# Mutating a minibinder against a DUF7832 domain-containing protein

The target was a DUF7832 domain-containing protein from Neisseriaceae.

Target sequence: MYDNIRFHLDEEYPEGLPSENAATHIGMYWIWAAQTGLANPVWQTAPESAEDFANMLKGRTSGRRFLLKHMDGALTPDDFTEQGRQFTSYYYDDEEDGYGAFLEDYVRTLDTPSLGGFYHVPNTPETYKRLKPVFQAAFEQWKNNLESPVGEQP

Starting binder sequence: RRYLRLSAFAQALQRAYDAHRGRIRSPAKRIRVLQFLYDLRRNRAKYTPGEEQALLEEHRRRIAAAAQ

Predicted structure:
């Protein structure tokens, strides 16, 4: 399990904040992974999810909405292709060399303290537009490192 | 790994976090620690040395508690 909305809804979750705000960051990663071809193809073919998945890919609905409606608020290894699992373990799940890069990128890119905190990020296309190139750059760097075994760097 | 300029004290706290981060099992607690460290680095001029010290001591204690 890479993440679950329930992990965030602890005693210190901001009082009065809607519970779905705990899943905004999860949804932002999910829609990017899906648009990048890293989502398990089953989401496109299963009758219960196929139309909603297509709408999400087109940007008509948010990744958070899909996550909450169809995925029980969770990201699991089975939600991804093999390449999606490898990258998500590296970037999202804080694998040793990943070092929480997803969370750091999210906080820094959006300047979350200025918004009132991590869970106060608005679930909007504008937020996604800021995050998408950051996730894509991390993915491209990861792919390039796999293809370039000579690793001496200044 | 990003290179960041930090005070010697903030660098020590970052190293303490790095040594314990694999034992911080709660994503929510990890997020709070990361956001605090980001905010400290971004807004350093906002705090007096005494305020910075107090915040870093409080955060060191929270890291240790979160790692249990």
């Amino acid at each position: 399990m890479y993440d679950n909305i329930r992990f965030h809804l602890d005693e210190e979750y901001p009082e009065g904040l809607p519970s779905e705000n705990a899943a905004t960051h999860i949804g932002m990663y999910w829609i990017w992974a899906a648009q990048t071809g890293l989502a398990n193809p089953v989401w496109q073919t299963a009758p219960e999810s196929a139309e909603d998945f297509a709408n999400m890919l087109k940007g008509r609905t948010s990744g958070r909405r899909f996550l909450l409606k169809h995925m029980d608020g969770a990201l699991t290894p089975d939600d991804f292709t093999e390449q999606g699992r490898q990258f998500t373990s590296y970037y999202y799940d804080d694998e040793e060399d990943g070092y929480g890069a997803f969370l750091e990128d999210y906080v820094r890119t959006l300047d979350t303290p200025s918004l009132g905190g991590f869970y106060h990020v608005p679930n909007t296309p504008e937020t996604y537009k800021r995050l998408k190139p950051v996730f894509q750059a991390a993915f491209e760097q990861w792919k390039n490192n796999l293809e370039s075994p000579v690793g001496e760097q200044p | 790994r990003r290179y960041l300029r930090l005070s010697a004290f903030a660098q020590a706290l970052q190293r303490a976090y790095d040594a314990h981060r694999g034992r911080i099992r709660s994503p929510a607690k990890r997020i709070r620690v990361l956001q605090f460290l980001y905010d400290l680095r971004r807004n350093r001029a906002k705090y007096t040395p005494g305020e910075e010290q107090a915040l870093l001591e409080e955060h060191r204690r929270r890291i240790a508690a979160a790692a249990q």

All structures and outcomes below were predicted by computation, and none was checked in the laboratory.

## Step 1: Arg44→Glu

Arg44→Glu ranked far better than the starting design and became the baseline. Neither side chain at this position in the binder's second helix made lasting contact with the target. Elsewhere, binder Arg21 gained a salt bridge to target Glu104 and a hydrogen bond to the backbone of target Tyr99. However, binder Asp18 came close to the like-charged Glu104, and binder Gln35 and Tyr38 lost contacts with target Pro113 and Asp111, respectively. These mixed, indirect changes did not clearly explain the gain.

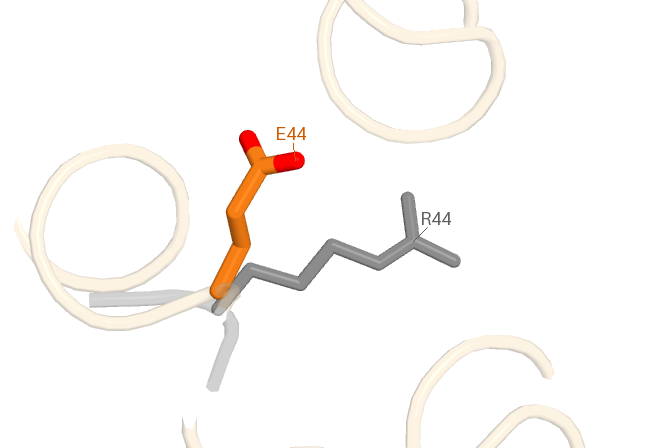
Arg44→Glu, with the old side chain in gray and the new in orange; target residues, otherwise blue, are too distant to appear. Dashes in these pictures mark polar contacts in a single prediction; the description keeps to bonds found in a majority of the models.

## Step 2: Leu34→Pro

The predicted effect of Leu34→Pro was strongly negative. Leu34, in the second helix, had rested against target Leu103, Glu104 and Val107, whereas the proline variant could not be placed reliably on the target. Proline lacks the backbone hydrogen bond donor that a helix needs, so it probably distorted the helix as well as removing hydrophobic contact.

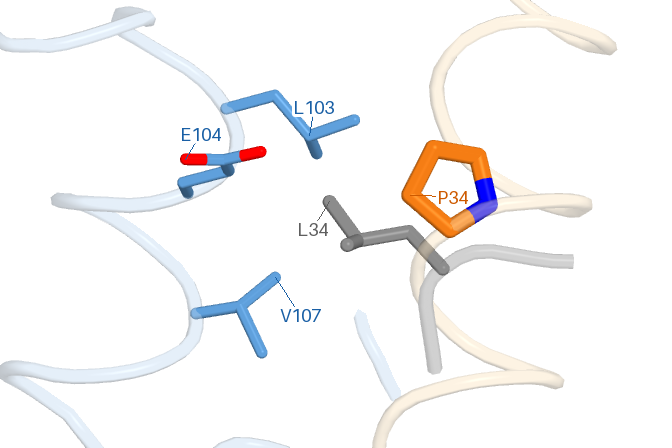
Leu34→Pro beside target Leu103, Glu104 and Val107.

## Step 3: Ile31→Trp

Ile31→Trp ranked far lower than the baseline. Isoleucine, one helical turn before Leu34, had sat against target Leu103 and Phe118. Tryptophan also reached target His25, Phe102 and Tyr106, but the binder shifted and its Arg21 lost the salt bridge to target Glu104. The large ring may have fitted only by displacing the binder.

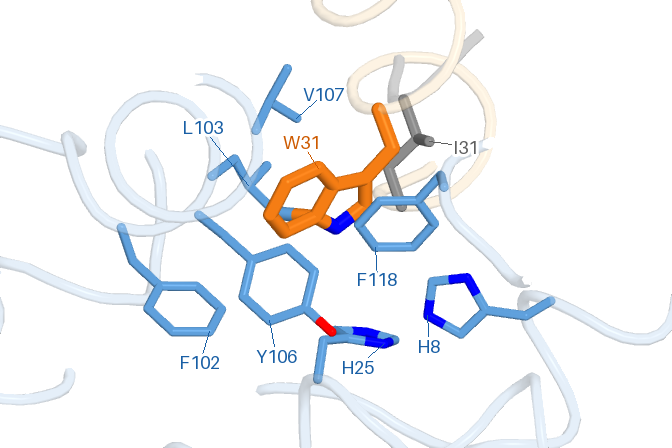
Ile31→Trp among target residues including His25, Phe102, Leu103, Tyr106 and Phe118.

## Step 4: Ala28→Leu

Ala28→Leu was predicted to be very harmful. Near the start of the second helix, alanine had grazed target Phe7, His8, Asp10 and Tyr119. Leucine brushed only the last two, and neighboring binder Pro27 lost its contact with Phe7, suggesting that the longer side chain held this end of the helix away.

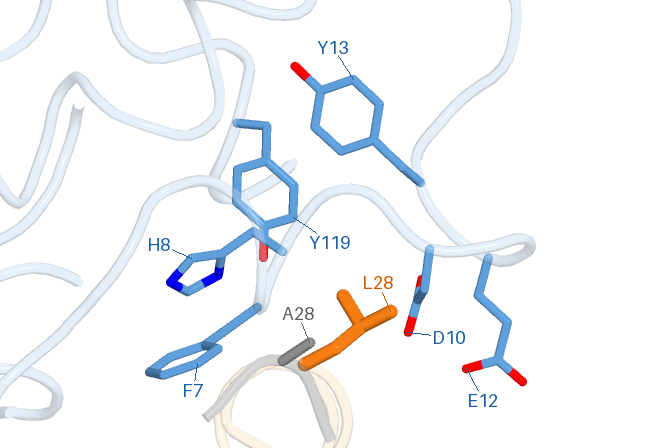
Ala28→Leu with nearby target residues, including Phe7, His8, Asp10 and Tyr119.

## Step 5: Ile31→Tyr

With Ile31→Tyr, the design ranked far worse. Tyrosine retained the contacts with target Leu103 and Phe118, lay against His8 and His25, and hydrogen-bonded to Asp3, His25 and Tyr92. Binder Arg21 again lost its bridge to target Glu104. Both aromatic replacements added contacts yet fared badly, so this site probably suited a compact aliphatic side chain.

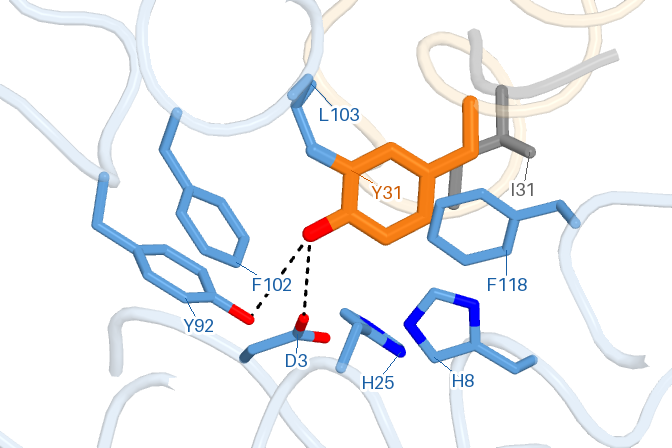
Ile31→Tyr among target residues including Asp3, His25, Tyr92, Leu103 and Phe118.

## Step 6: Arg21→Glu

Arg21→Glu, a charge reversal in the first helix, had a large negative predicted effect. Arginine had lain along target Gly98 and Tyr99, bonding to the Tyr99 backbone and pairing with Glu104. Glutamate only skimmed that loop and was probably repelled by the acidic surroundings. New contacts from binder Gln14 and Tyr17 to target Tyr99 did not compensate.

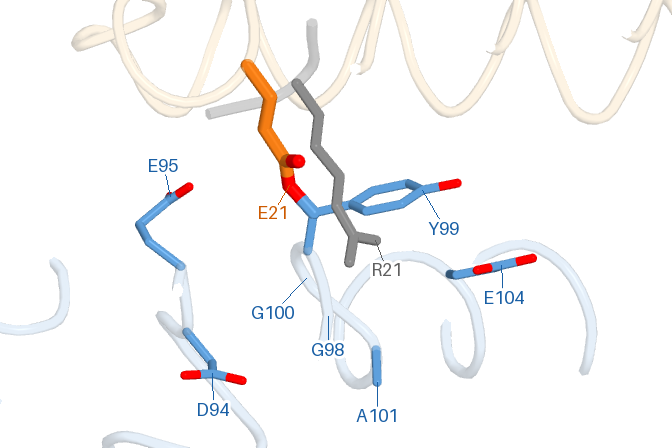
Arg21→Glu near target residues including Asp94, Gly98, Tyr99 and Glu104.

## Step 7: Arg32→Lys

Arg32→Lys ranked worse. From the second helix, arginine had formed salt bridges with both Asp10 and Glu12 in a target loop. Lysine held only Glu12, and binder Arg21 lost its pairing with target Glu104. Arginine's broad guanidinium group seemed better able to span the neighboring acids than lysine's single amine.

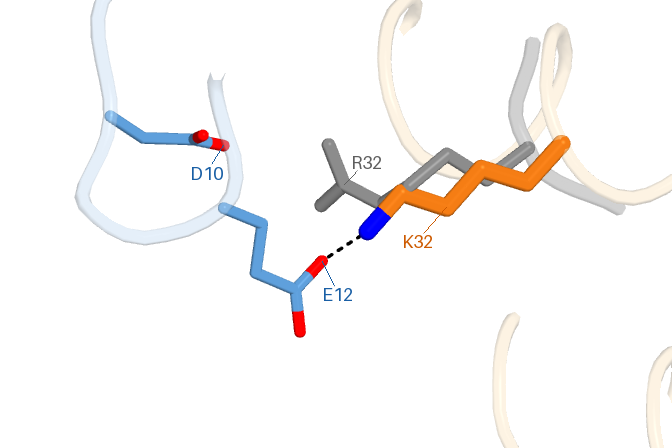
Arg32→Lys with target Asp10 and Glu12.

## Step 8: Val33→Leu

Val33→Leu was predicted to be harmless, but brought no gain and was not kept. Neither residue engaged the target consistently from this spot in the second helix, which may explain the tolerance. A few polar contacts changed elsewhere, with no net effect.

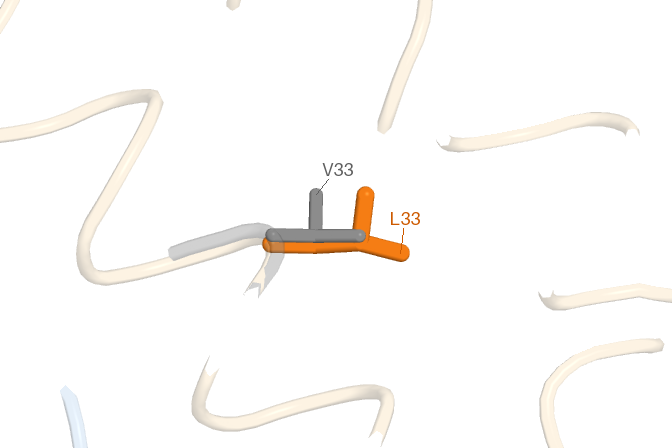
Val33→Leu, with no target residue near enough to draw.

## Step 9: Arg1→Phe

Arg1→Phe left the ranking about the same. At the binder's N-terminus, a glancing contact with target Glu104 gave way to equally faint ones with target Gln153 and Pro154. Binder Ile31 gained contact with target Tyr119, but the baseline stayed in place.

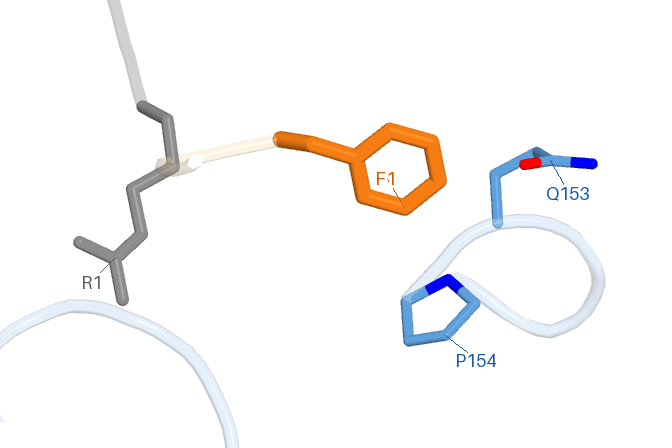
Arg1→Phe near target Gln153 and Pro154, with the old binder overlaid on the new pose.

## Step 10: Gln35→His

The predicted effect of Gln35→His was negative. Glutamine, in the second helix, had nestled against target Gly117 and Phe118, hydrogen-bonding to Thr112 and the Phe118 backbone. Histidine preserved all this and added target Val107 and Pro113, while binder Arg21 lost its bridge to target Glu104. The contacts gave no clear cause, though the rigid ring may have fitted less comfortably.

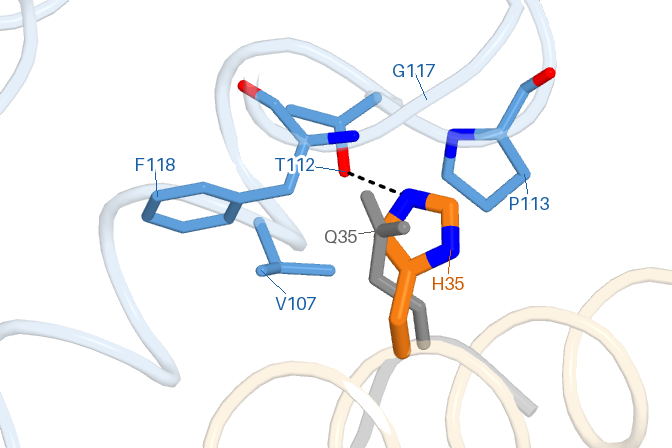
Gln35→His with target Val107, Thr112, Pro113, Gly117 and Phe118.

## Step 11: Ala28→Met

Ala28→Met ranked far lower. Methionine replaced alanine's light contacts with a firmer one to target Asp10, and binder Arg42 gained contact with target Ser114. As with leucine, however, binder Pro27 came away from target Phe7. Even a flexible side chain apparently took up too much room here.

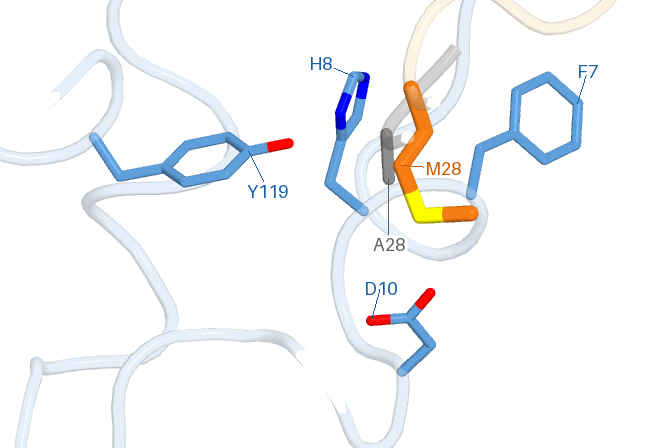
Ala28→Met beside target Phe7, His8, Asp10 and Tyr119.

## Step 12: Arg32→Ala

Arg32→Ala was predicted to be harmful. Short and uncharged, alanine gave up the salt bridges to target Asp10 and Glu12, the likely cause of the drop. A bridge gained between binder Arg2 and target Glu104 did not make up for them.

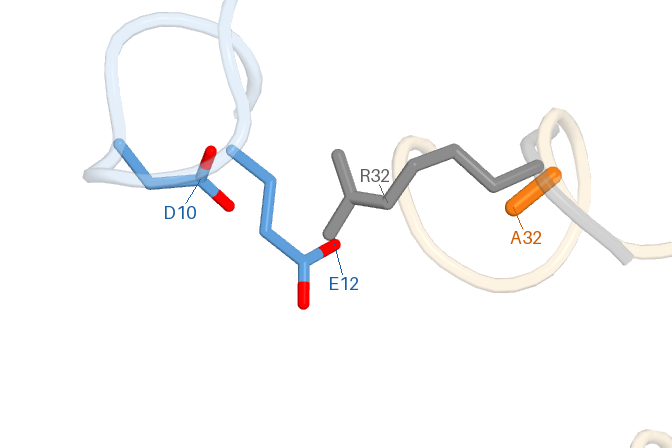
Arg32→Ala with target Asp10 and Glu12.

## Step 13: Arg1→Lys

Arg1→Lys ranked about level with the baseline and was not retained. Lysine formed a salt bridge with target Glu104, which arginine had only brushed. An ion pair at a presumably mobile chain end may have been worth little.

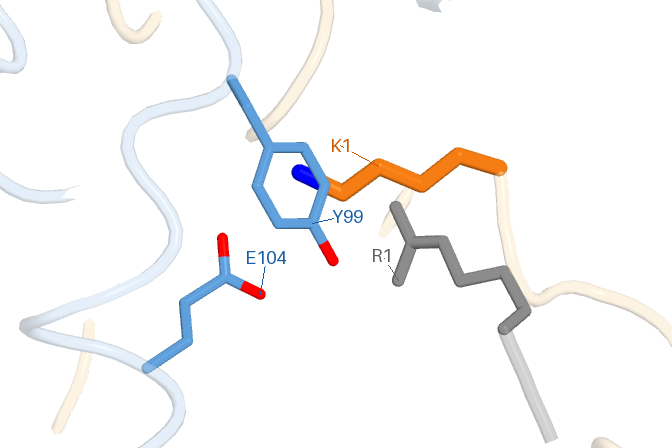
Arg1→Lys near target Tyr99 and Glu104, with the old binder overlaid on the new pose.

## Step 14: Arg1→Leu

The predicted effect of Arg1→Leu was neutral, and the baseline stood. Leucine found no lasting partner, while binder Arg2 paired with target Glu104. Aromatic, basic and aliphatic residues all ranked alike here, suggesting that the first position contributed little.

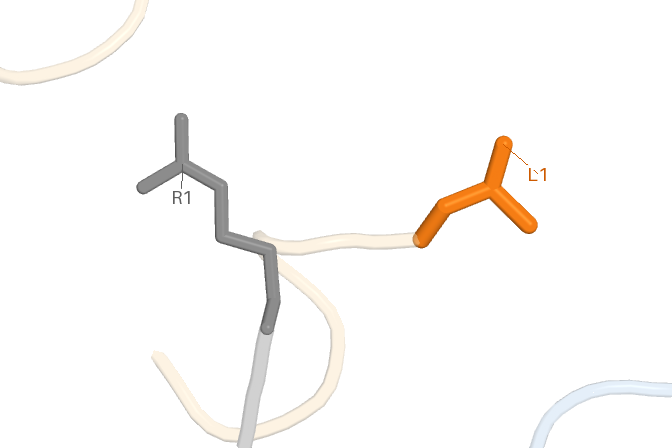
Arg1→Leu, with the old binder overlaid on the new pose and no target residue close enough to show.

## Step 15: Arg25→Asn

Arg25→Asn made no appreciable difference to the ranking and was not carried forward. In the loop between the first two helices, neither residue held on to the target. Binder Tyr38 gained a hydrogen bond to target Asp111, and binder Arg21 lost its bridge to target Glu104, so losing that bridge did not always carry a penalty.

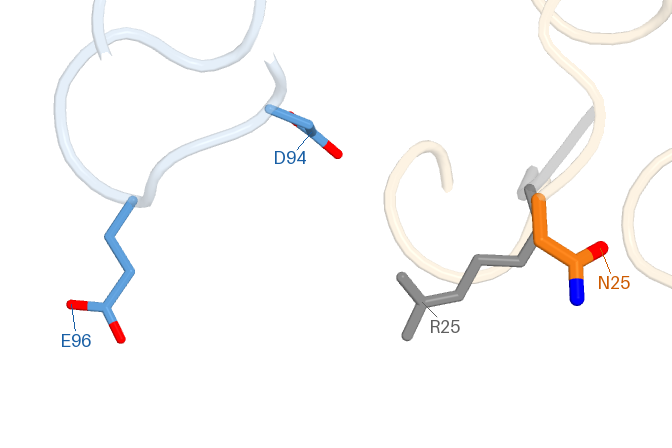
Arg25→Asn near target Asp94 and Glu96.

## Step 16: Arg32→Tyr

Arg32→Tyr ranked lower. Tyrosine lost the salt bridges to target Asp10 and Glu12 and made no persistent contact in their place. Together with the lysine and alanine results, this suggested that neither bulk nor charge alone could replace arginine.

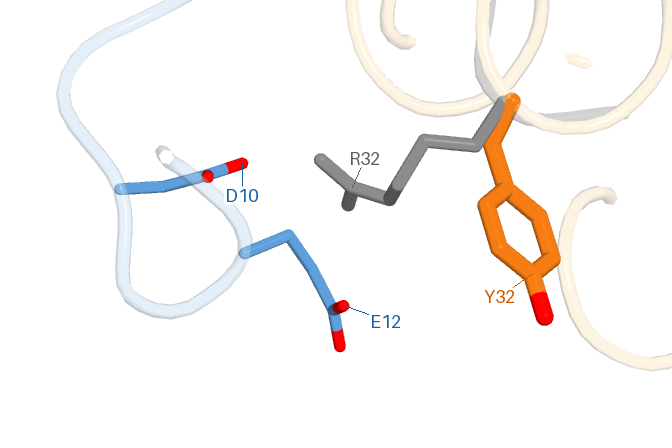
Arg32→Tyr with target Asp10 and Glu12.

## Step 17: Gln35→Asp

Gln35→Asp ranked higher and joined Arg44→Glu in the baseline. Aspartate kept glutamine's hydrogen bonds to target Thr112 and the Phe118 backbone, along with its fit against Gly117 and Phe118. Binder Pro27 and Ile31 gained contacts with target His8 and Tyr119, respectively, while binder Arg21 traded its bridge to target Glu104 for a hydrogen bond to the Gly100 backbone. A shorter hydrogen bond acceptor may have let the helix settle closer than glutamine or histidine allowed.

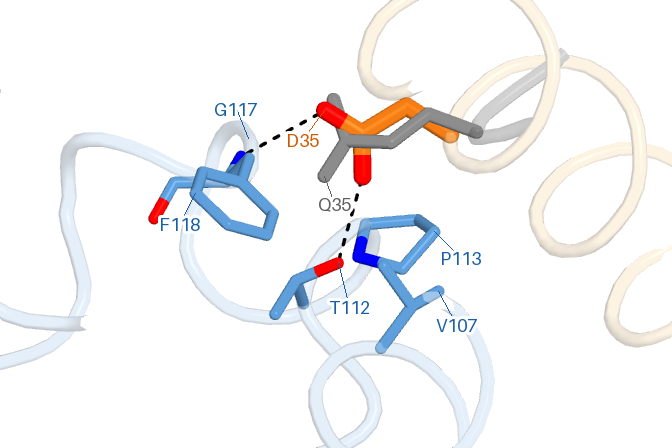
Gln35→Asp with target Val107, Thr112, Pro113, Gly117 and Phe118.

## Step 18: Arg42→Met

Arg42→Met ranked far worse than the updated baseline. Further along the second helix, arginine had paired with target Asp111 and leaned against Pro113 and Ser114. With methionine, no dependable binding arrangement was predicted. Methionine is long but uncharged, so the salt bridge was probably an important anchor.

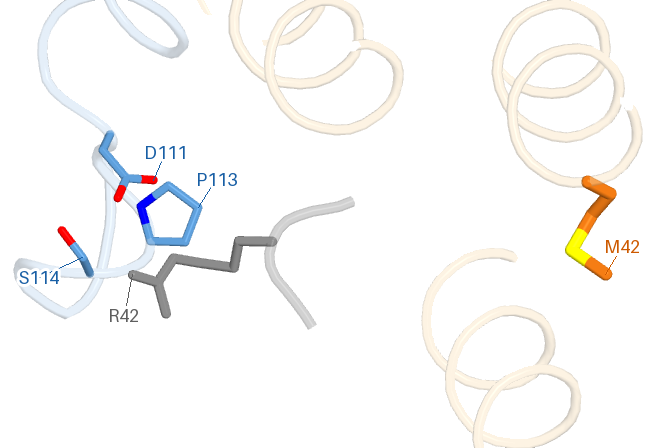
Arg42→Met beside target Asp111, Pro113 and Ser114, with the variant overlaid on the earlier design's pose.

## The best design: Arg44→Glu + Gln35→Asp

The top design carried Arg44→Glu + Gln35→Asp. It ranked far better than the start, and its interface was predicted with confidence.

Final binder sequence: RRYLRLSAFAQALQRAYDAHRGRIRSPAKRIRVLDFLYDLRRNEAKYTPGEEQALLEEHRRRIAAAAQ

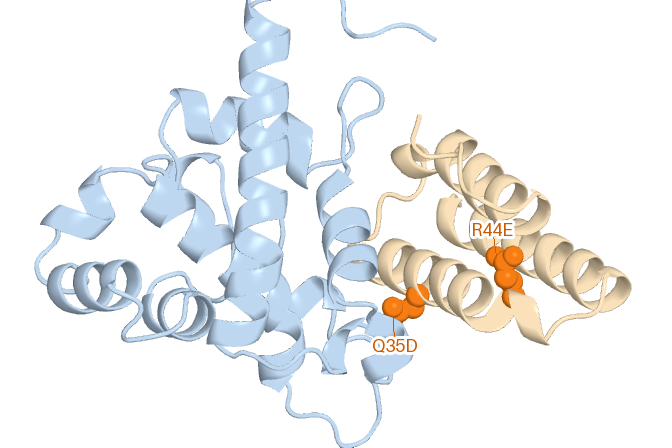
The final complex, with the target in pale blue, the binder in pale orange, and the side chains from Arg44→Glu + Gln35→Asp as orange spheres.

## What the predictions favored

The binder's second helix carried most of the modelled interface. At its center, the predictions favored aliphatic side chains, Ile31 and Leu34, against the target patch formed by Leu103, Val107 and Phe118. Close by, they favored small residues: alanine at binder position 28, which apparently let Pro27 reach target Phe7, and aspartate at position 35, bonded to target Thr112 and the Phe118 backbone. Binder Arg30 and Tyr38 also contacted the target but were never varied.

Around this center, arginines met the target's acidic residues. In the final design, binder Arg21 paired with target Asp94, Arg32 with target Asp10 and Glu12, and Arg42 with target Asp111. Positive charge was not favored everywhere, since glutamate ranked far above arginine at binder position 44, outside the interface, for reasons that remained unclear. Binder positions 1, 25 and 33 tolerated the mutations tried.

The predictions argued against aromatic rings at binder position 31, larger side chains at 28, proline at 34, histidine at 35, and replacing Arg21, Arg32 or Arg42. Extra contacts from a bigger side chain were a poor guide, as the ranking appeared to favor a close fit with well-placed charges.